Mutating a nanobody against a phage Gp37/Gp68 family protein

Target, a phage Gp37/Gp68 family protein from Alphaproteobacteria: MAENSSIQWTDHTFNPWIGCTKISPACDNCYAELYDNRFSKQSRWGSKAARTRTKNWGYPKKWNAIAQHLGVRNKVFCASLADVFDNHPSIDRSWREDLWSLIRQTEHLDWLLLTKRPQNITKFLPHDWSEGYKNVWLGTTVENQTEYDRRVPVLSDIPAEKRFLSMEPLIGPVTLSKPEKINWIIVGGESGSSFRPINPQWVRHIRNQCKTNNIHFFFKQWSGRNQRALKGLGRELDGLIYDERP

Starting nanobody: QVQLQESGGGLVQAGGSLRLSCAASGNIFNFDLEGWYRQAPGKERELVASIILEEIINYADSVKGRFTISRDNAKNTVYLQMNSLKPEDTAVYYCAAVRYVDADDNFGDEGIYDYWGQGTQVTVSS

In silico complex, binder last:
């Protein structure tokens, strides 16, 4: 049984808090928000909903100790149920300060910070960021051409060790203009009962552009109603598995 | 290899209570999502309760106010306290877990869960 079957391109996931504001088409079918709103008495999503700090902050130090012992570097996705660069007022300043401290203390972990709000990154970076922490990669969500054109120039102007794009879900074709500072692109179809179908030609277009521009390409999954359907479809593109990583 | 083991099932009269436990064995780590499912004879397996990151708790409508999910991190055990039991609660109860979750995951989809227990029978007599 696969240990991290939901997130194939990373070793760990860390959520410093829970909740985010829906700001783009990629969030239209966000099941975590729908699930939380439907069953929880407290909404953690949207511009008015308070974010909740999580209780699992001790695990990254354990992960780091293991990675250090084994002489490897592991990847930590941050965050799957939150956005580190969310500007919601309920996010206590100390939560983000504690995150930067945790990142500095975990030198054998590469922290993959994904945001839908790259315009917020600069104001929330730590004072000692300089050219970027060696163990932090900055990424943004790009579901279509509109969001590529909006978000990628902003991300590219921020100093960072590595930059990545999450095209999950990919819901339209994307042509990569000026991709010189992008190191990795992860592509995946949408999951859920209201999923928007991914067109294989969109995936091929991105794959070919990654090859031309020497960008690592990872293809996670097609689109489908649920995980059983997605597992049945496999994850081949033109007969190959694409799981490149920097 | 991680294994989940349910306990606490059995026969109980209507109006009674049971507490189910689900303990993880093997290489111990926290799960982002843990849940209880049940399957009555001739019916599809259905979600009863779930807990995400120790914070987001959800219940099926049929059990709200009667069932409580909770977790003991020290014992790496999740519980389902079942009160005011009814004959229609009769089923095999399964615990399930997955280590990490994504915002795009359908948390009601049993296909997302990587670990399942063997099941424990709960029978509520009238």
């Amino acid at each position: 049984m696969a240990e991290n079957s939901s997130i194939q391109w990373t070793d760990h996931t860390f959520n410093p808090w829970i909740g985010c504001t829906k700001i783009s088409p990629a969030c239209d079918n966000c099941y975590a928000e729908l699930y939380d709103n439907r069953f929880s008495k407290q909404s953690r999503w949207g511009s008015k909903a308070a974010r909740t700090r999580t209780k699992n902050w001790g695990y990254p130090k354990k992960w780091n100790a293991i990675a250090q012992h084994l002489g490897v570097r592991n990847k930590v996705f941050c965050a799957s149920l939150a956005d580190v660069f969310d500007n919601h007022p309920s996010i206590d300043r100390s939560w983000r300060e504690d995150l930067w401290s945790l990142i500095r203390q975990t030198e054998h972990l590469d922290w993959l910070l994904l945001t839908k709000r790259p315009q917020n990154i600069t104001k929330f970076l730590p004072h000692d960021w300089s050219e970027g922490y060696k163990n932090v990669w900055l990424g943004t969500t790009v579901e279509n051409q509109t969001e590529y054109d909006r978000r990628v120039p902003v991300l590219s102007d921020i100093p960072a060790e590595k930059r990545f794009l999450s095209m999950e879900p990919l819901i339209g074709p994307v042509t990569l203009s000026k991709p010189e500072k992008i190191n990795w692109i992860i592509v995946g179809g949408e999951s859920g009962s209201s999923f928007r179908p991914i067109n294989p030609q969109w995936v091929r277009h991105i794959r070919n552009q990654c090859k031309t521009n020497n960008i690592h390409f990872f293809f996670k999954q097609w689109s489908g109603r649920n995980q059983r359907a997605l597992k049945g479809l496999g994850r081949e593109l033109d007969g190959l598995i694409y799981d490149e990583r920097p | 290899q991680v294994q989940l083991q349910e306990s606490g099932g059995g026969l109980v009269q209507a109006g009674g209570s049971l507490r189910l436990s689900c303990a993880a064995s093997g290489n111990i780590f926290n799960f982002d999502l843990e849940g209880w499912y049940r399957q009555a004879p001739g019916k599809e397996r259905e979600l009863v309760a779930s807990i995400i990151l120790e914070e987001i708790i959800n219940y099926a409508d049929s059990v709200k106010g009667r069932f409580t999910i909770s977790r003991d991190n020290a014992k790496n055990t999740v519980y389902l306290q079942m009160n005011s039991l009814k004959p229609e609660d009769t089923a095999v109860y399964y615990c399930a877990a997955v280590r990490y979750v994504d915002a795009d995951d359908n948390f009601g989809d049993e296909g997302i869960y990587d670990y399942w227990g063997q099941g424990t029978q709960v029978t509520v007599s009238s």

The nanobody's CDR2 lies against target I18 and a helix bearing Y35 and F39. CDR3 runs from the target's H12 strand past Y31, L81 and K220 to Q227, while CDR1 meets target Y59. Numbering is sequential along each chain, not an antibody scheme. All structures and binding effects here come from a prediction model, not from experiments. Each mutant is compared with the parent sequence, the best design so far.

The CDR3 mutant N106K/D109L/G111W is predicted to impair binding severely. In the parent sequence, N106 rests on target Y31, while D109 and G111 hydrogen-bond to target Q227 and K231. The mutant has no reliable placement, so the culprit among these larger side chains is unknown.

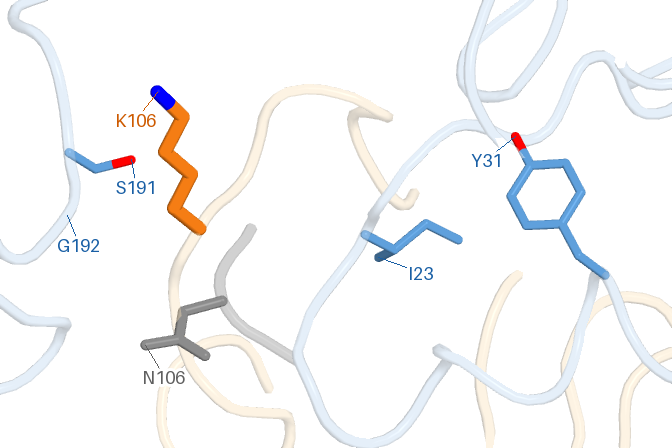
N106K near target Y31 and S191, with the old side chain gray, the new one orange and target residues blue. Throughout, dashed lines are the polar contacts of just the one model drawn; some don't hold up in repeat predictions, and the text doesn't count them.

V98D, also in CDR3, leaves predicted binding about the same. Valine has no steady target contact and aspartate only grazes target N4. Elsewhere, gains in CDR1 accompany mixed changes in CDR2.

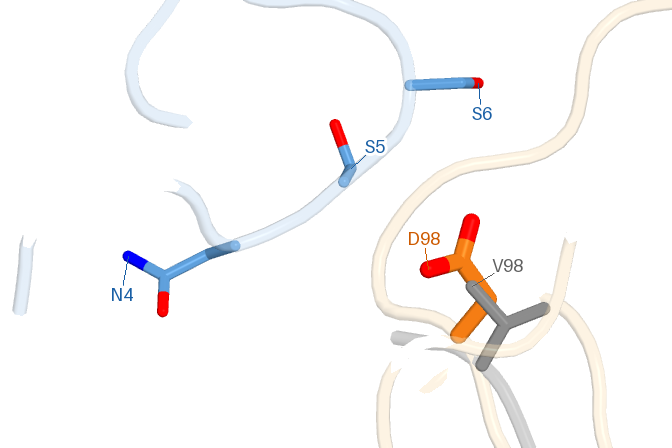
V98D beside target N4, S5 and S6.

With F107L, predicted binding again hardly moves. This CDR3 phenylalanine lies against target Y31, A32 and Y35, and leucine still reaches both tyrosines, suggesting that a smaller hydrophobic group suffices.

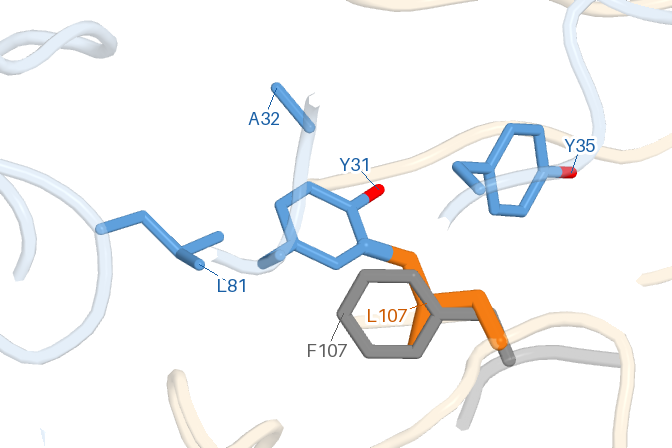
F107L with target Y31, A32 and Y35.

Combining F29Y and D32L in CDR1 with D102E and I112V in CDR3 is predicted to impair binding greatly. Nanobody F29 and D32 have little target contact, I112 touches target Q227, and D102 forms a salt bridge with target K220. A longer acid might misplace that charge, but the mutant's pose is too uncertain to tell.

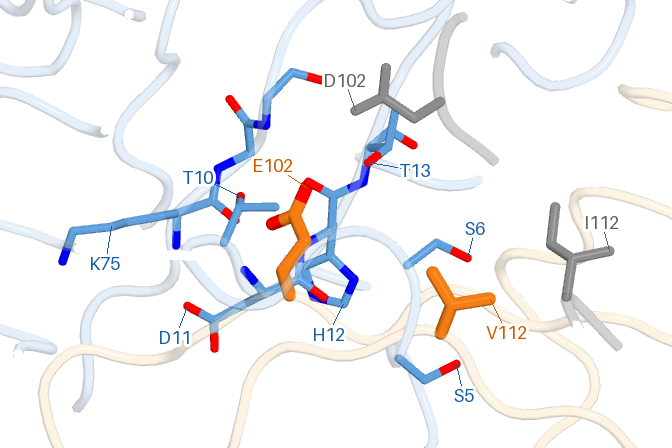
D102E and I112V, overlaid on the parent's pose, with target residues including H12 and F77.

I56K alone is predicted to impair binding sharply. This CDR2 isoleucine nestles against target I18 and D36. Lysine might seem a good partner for the aspartate, yet no dependable complex emerges, so the position probably needs hydrophobic packing more than charge.

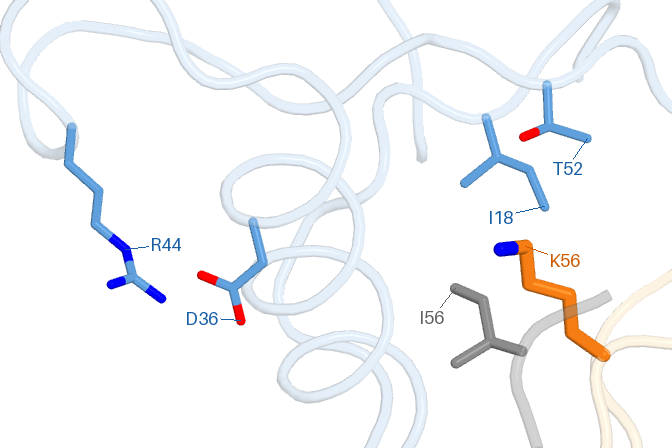
I56K near target I18, D36 and R44.

Another single mutation, R99I in CDR3, is also predicted to impair binding greatly. Arginine merely brushes target H12 and W63, and the mutant has no trustworthy pose. Such slight contacts do not explain the loss; arginine may support the loop's shape.

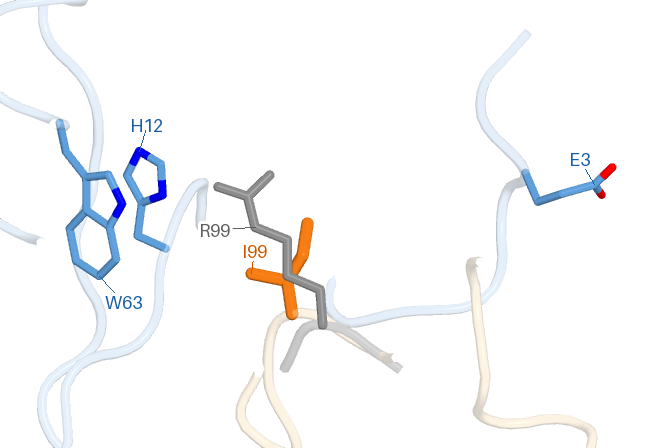
R99I near target E3, H12 and W63.

For A103G/D109I/D114A, all in CDR3, the prediction is badly impaired binding. A103 pairs its backbone with target Y31, A32 and S80, D109 bonds to target Q227, and D114 skims the target's N-terminus. Glycine could loosen the backbone pairing, but with no credible pose the cause stays open.

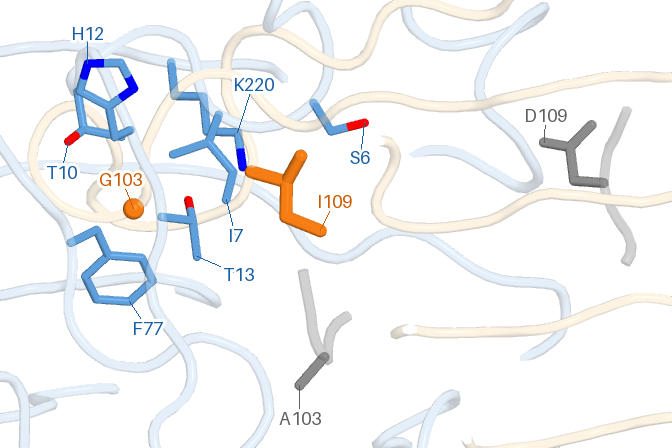
D109I and A103G, overlaid on the parent's pose, with target residues including I7 and K220.

E54Q in CDR2, together with D114L and Y115L in CDR3, is predicted to impair binding heavily. E54 only grazes target K55, and the other two skirt the target's N-terminus. The mutant cannot be placed reliably, and these faint contacts do not say why.

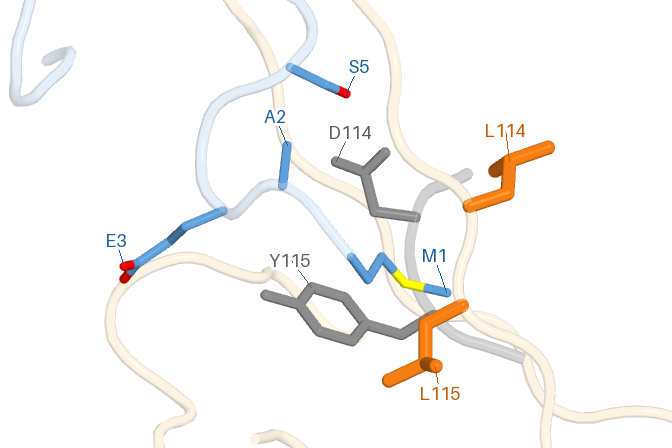
D114L and Y115L, overlaid on the parent's pose, near target M1, A2, E3 and S5.

F29Y/Y100D/G111Y has little net effect on predicted binding. In CDR3, Y100 lies against target H12, T13 and W63, whereas aspartate hydrogen-bonds to target S6 and T13, and neighboring R99 gains a bond to target H12. Y111 adds packing on target Q227 and R228, and Y29 just reaches target Y59. Gains and losses may cancel.

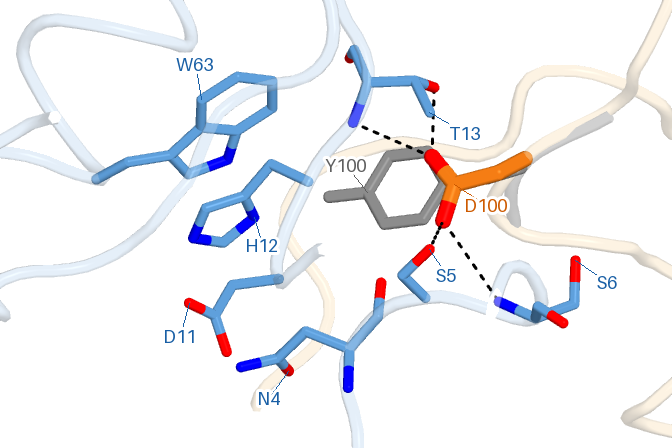
Y100D among target S6, H12, T13 and W63.

Y100G by itself is predicted to improve binding greatly, and it becomes the parent sequence. The ring's contacts disappear, but the glycine backbone bonds to target S6, nanobody R99 bonds to target H12 and the D11 backbone, and nanobody N30 reaches target W63. Removing the side chain plausibly lets the loop settle closer. The Y100D mutant has the S6 and H12 bonds too, so those alone probably do not explain the gain.

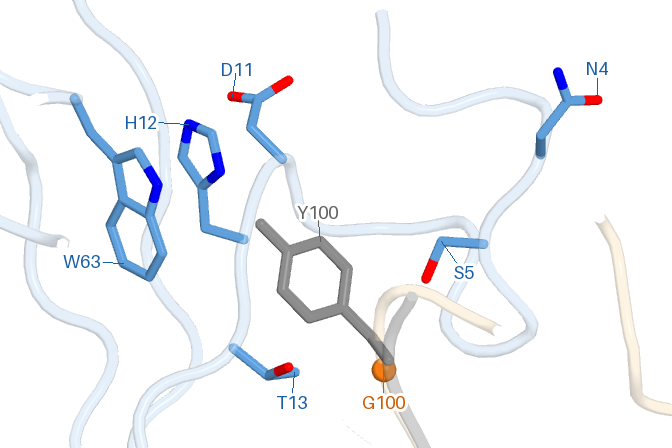
Y100G near target D11, H12, T13 and W63.

F29I makes no real difference to predicted binding. It trades a glancing contact with target Y59 for packing on target E3, as might suit a peripheral CDR1 position.

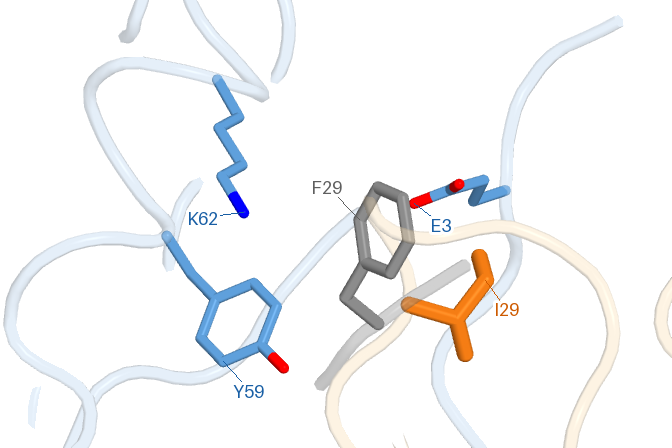
F29I with target E3, Y59 and K62.

The CDR2 mutant S50F/E55G/I57L is predicted to impair binding. F50 packs against target Y35 but cannot keep serine's hydrogen bond, and nanobody I52 loses that tyrosine. G55 retains a backbone bond to target R44 while giving up packing on target I18 and T52 and a salt bridge to target K55. Position 57 stays marginal. Any of these losses could contribute.

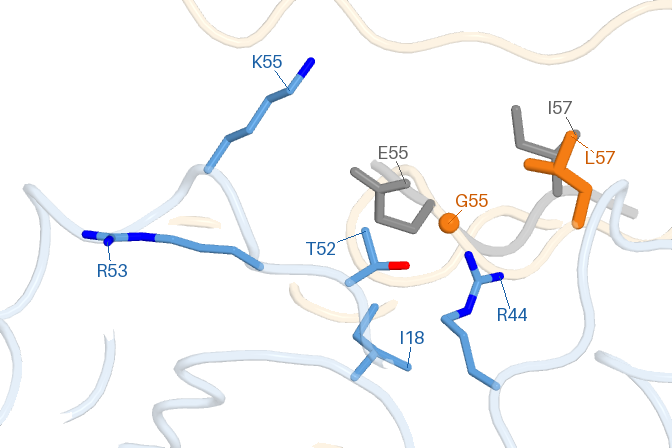
E55G and I57L near target I18, R44, T52 and K55.

Binding is predicted to improve with N30L/G111S/I112V, which is carried forward. In CDR1, leucine keeps asparagine's contacts with target Y59 and W63 and adds target N56, a sensible fit for an aromatic patch. In CDR3, S111 bonds to the backbone of target Q227 and R228, and V112 still touches Q227. Nanobody D109 lets go of that residue as D105 engages it. The credit cannot be divided among the mutations.

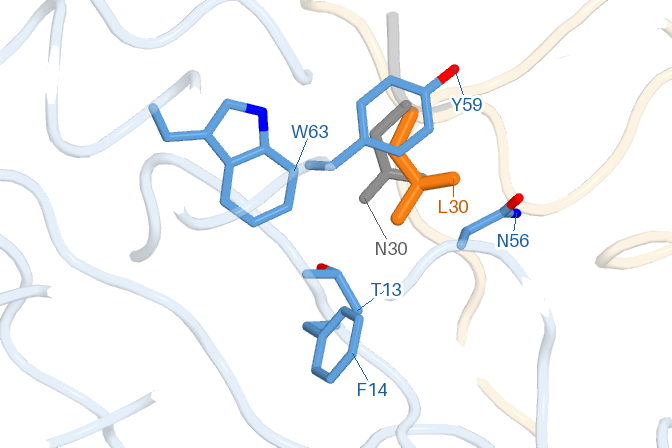
N30L against target N56, Y59 and W63.

I28K/L30I/V101T is predicted to impair binding drastically. In the parent sequence, these hydrophobic residues meet the target at I66, the Y59/W63 patch and L81, respectively. Added charge, altered branching or a new hydroxyl could each disturb such packing, but no convincing pose remains to distinguish them.

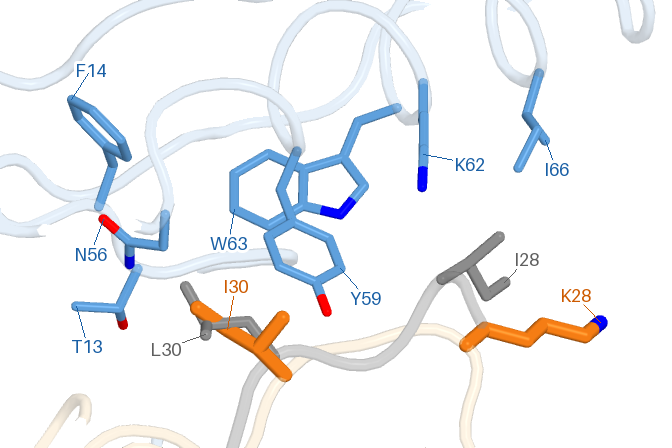
L30I and I28K near target Y59, K62, W63 and I66.

The mutant I28Y/F29W/D105Q is predicted to improve binding and takes over as the parent sequence. Y28 keeps the contact with target I66 and the backbone bond to target W63, and adds packing on target K62. W29 makes only light contact, and Q105 gives up aspartate's bonds to target S191 and Q227. The broader ring at 28 may help, as may removing an acid near target E190, but neither is tested alone.

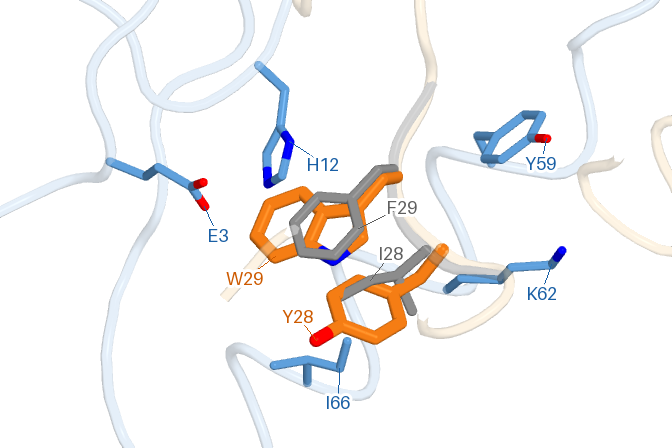
I28Y and F29W near target Y59, K62 and I66.

E54D/E55V/N58Y in CDR2, with D114E in CDR3, is predicted to improve binding and is kept. D54 stays against target K55. V55 loses the salt bridge to that lysine but packs among target I18, R44, T52 and T54. Since the glycine-bearing mutant fared worse, packing here may matter more than charge, though both mutants carry other changes. Y58 keeps target F39 but releases Y35, and E114 exchanges a salt bridge with target K231 for hydrogen bonds to target S5.

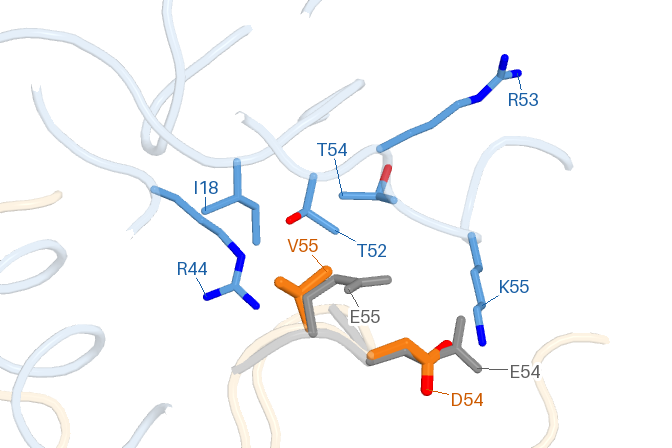
E55V and E54D among target I18, R44, T52, T54 and K55.

This is the best design overall, with a confidently modelled interface and much better predicted binding than the start. It carries I28Y, F29W, N30L, E54D, E55V, N58Y, Y100G, D105Q, G111S, I112V and D114E.

Final nanobody: QVQLQESGGGLVQAGGSLRLSCAASGNYWLFDLEGWYRQAPGKERELVASIILDVIIYYADSVKGRFTISRDNAKNTVYLQMNSLKPEDTAVYYCAAVRGVDADQNFGDESVYEYWGQGTQVTVSS

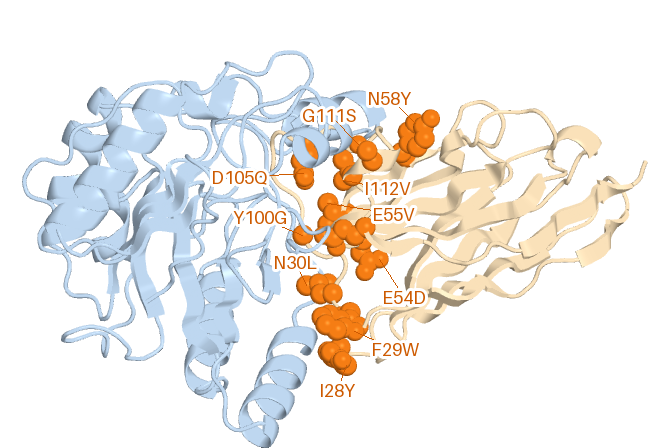
The final complex, with the target pale blue, the nanobody pale orange and side chains that differ from the start as orange spheres.

The predictions favor hydrophobic cover on the target's helices: nanobody Y28 and L30 along the Y59–I66 stretch, I52 and I56 on target Y35, Y58 on target F39, and phenylalanine or leucine at 107 on target Y31. Nanobody L53 and V55 cover target I18, and V101 covers target L81. The clearest single-mutation lessons are glycine at 100, arginine rather than isoleucine at 99, and no lysine at 56. Polar anchors accompany this packing, with nanobody S50 on target Y35, D102 on target K220, the A103 backbone on target Y31 and A32, S111 on target Q227, and E114 on target S5. Position 29 is tolerant. Avoid the tyrosine at 100, and be wary of polar replacements at the hydrophobic contacts or hydrophobic ones for the acids at 109 and 114, although that caution rests largely on combined mutations.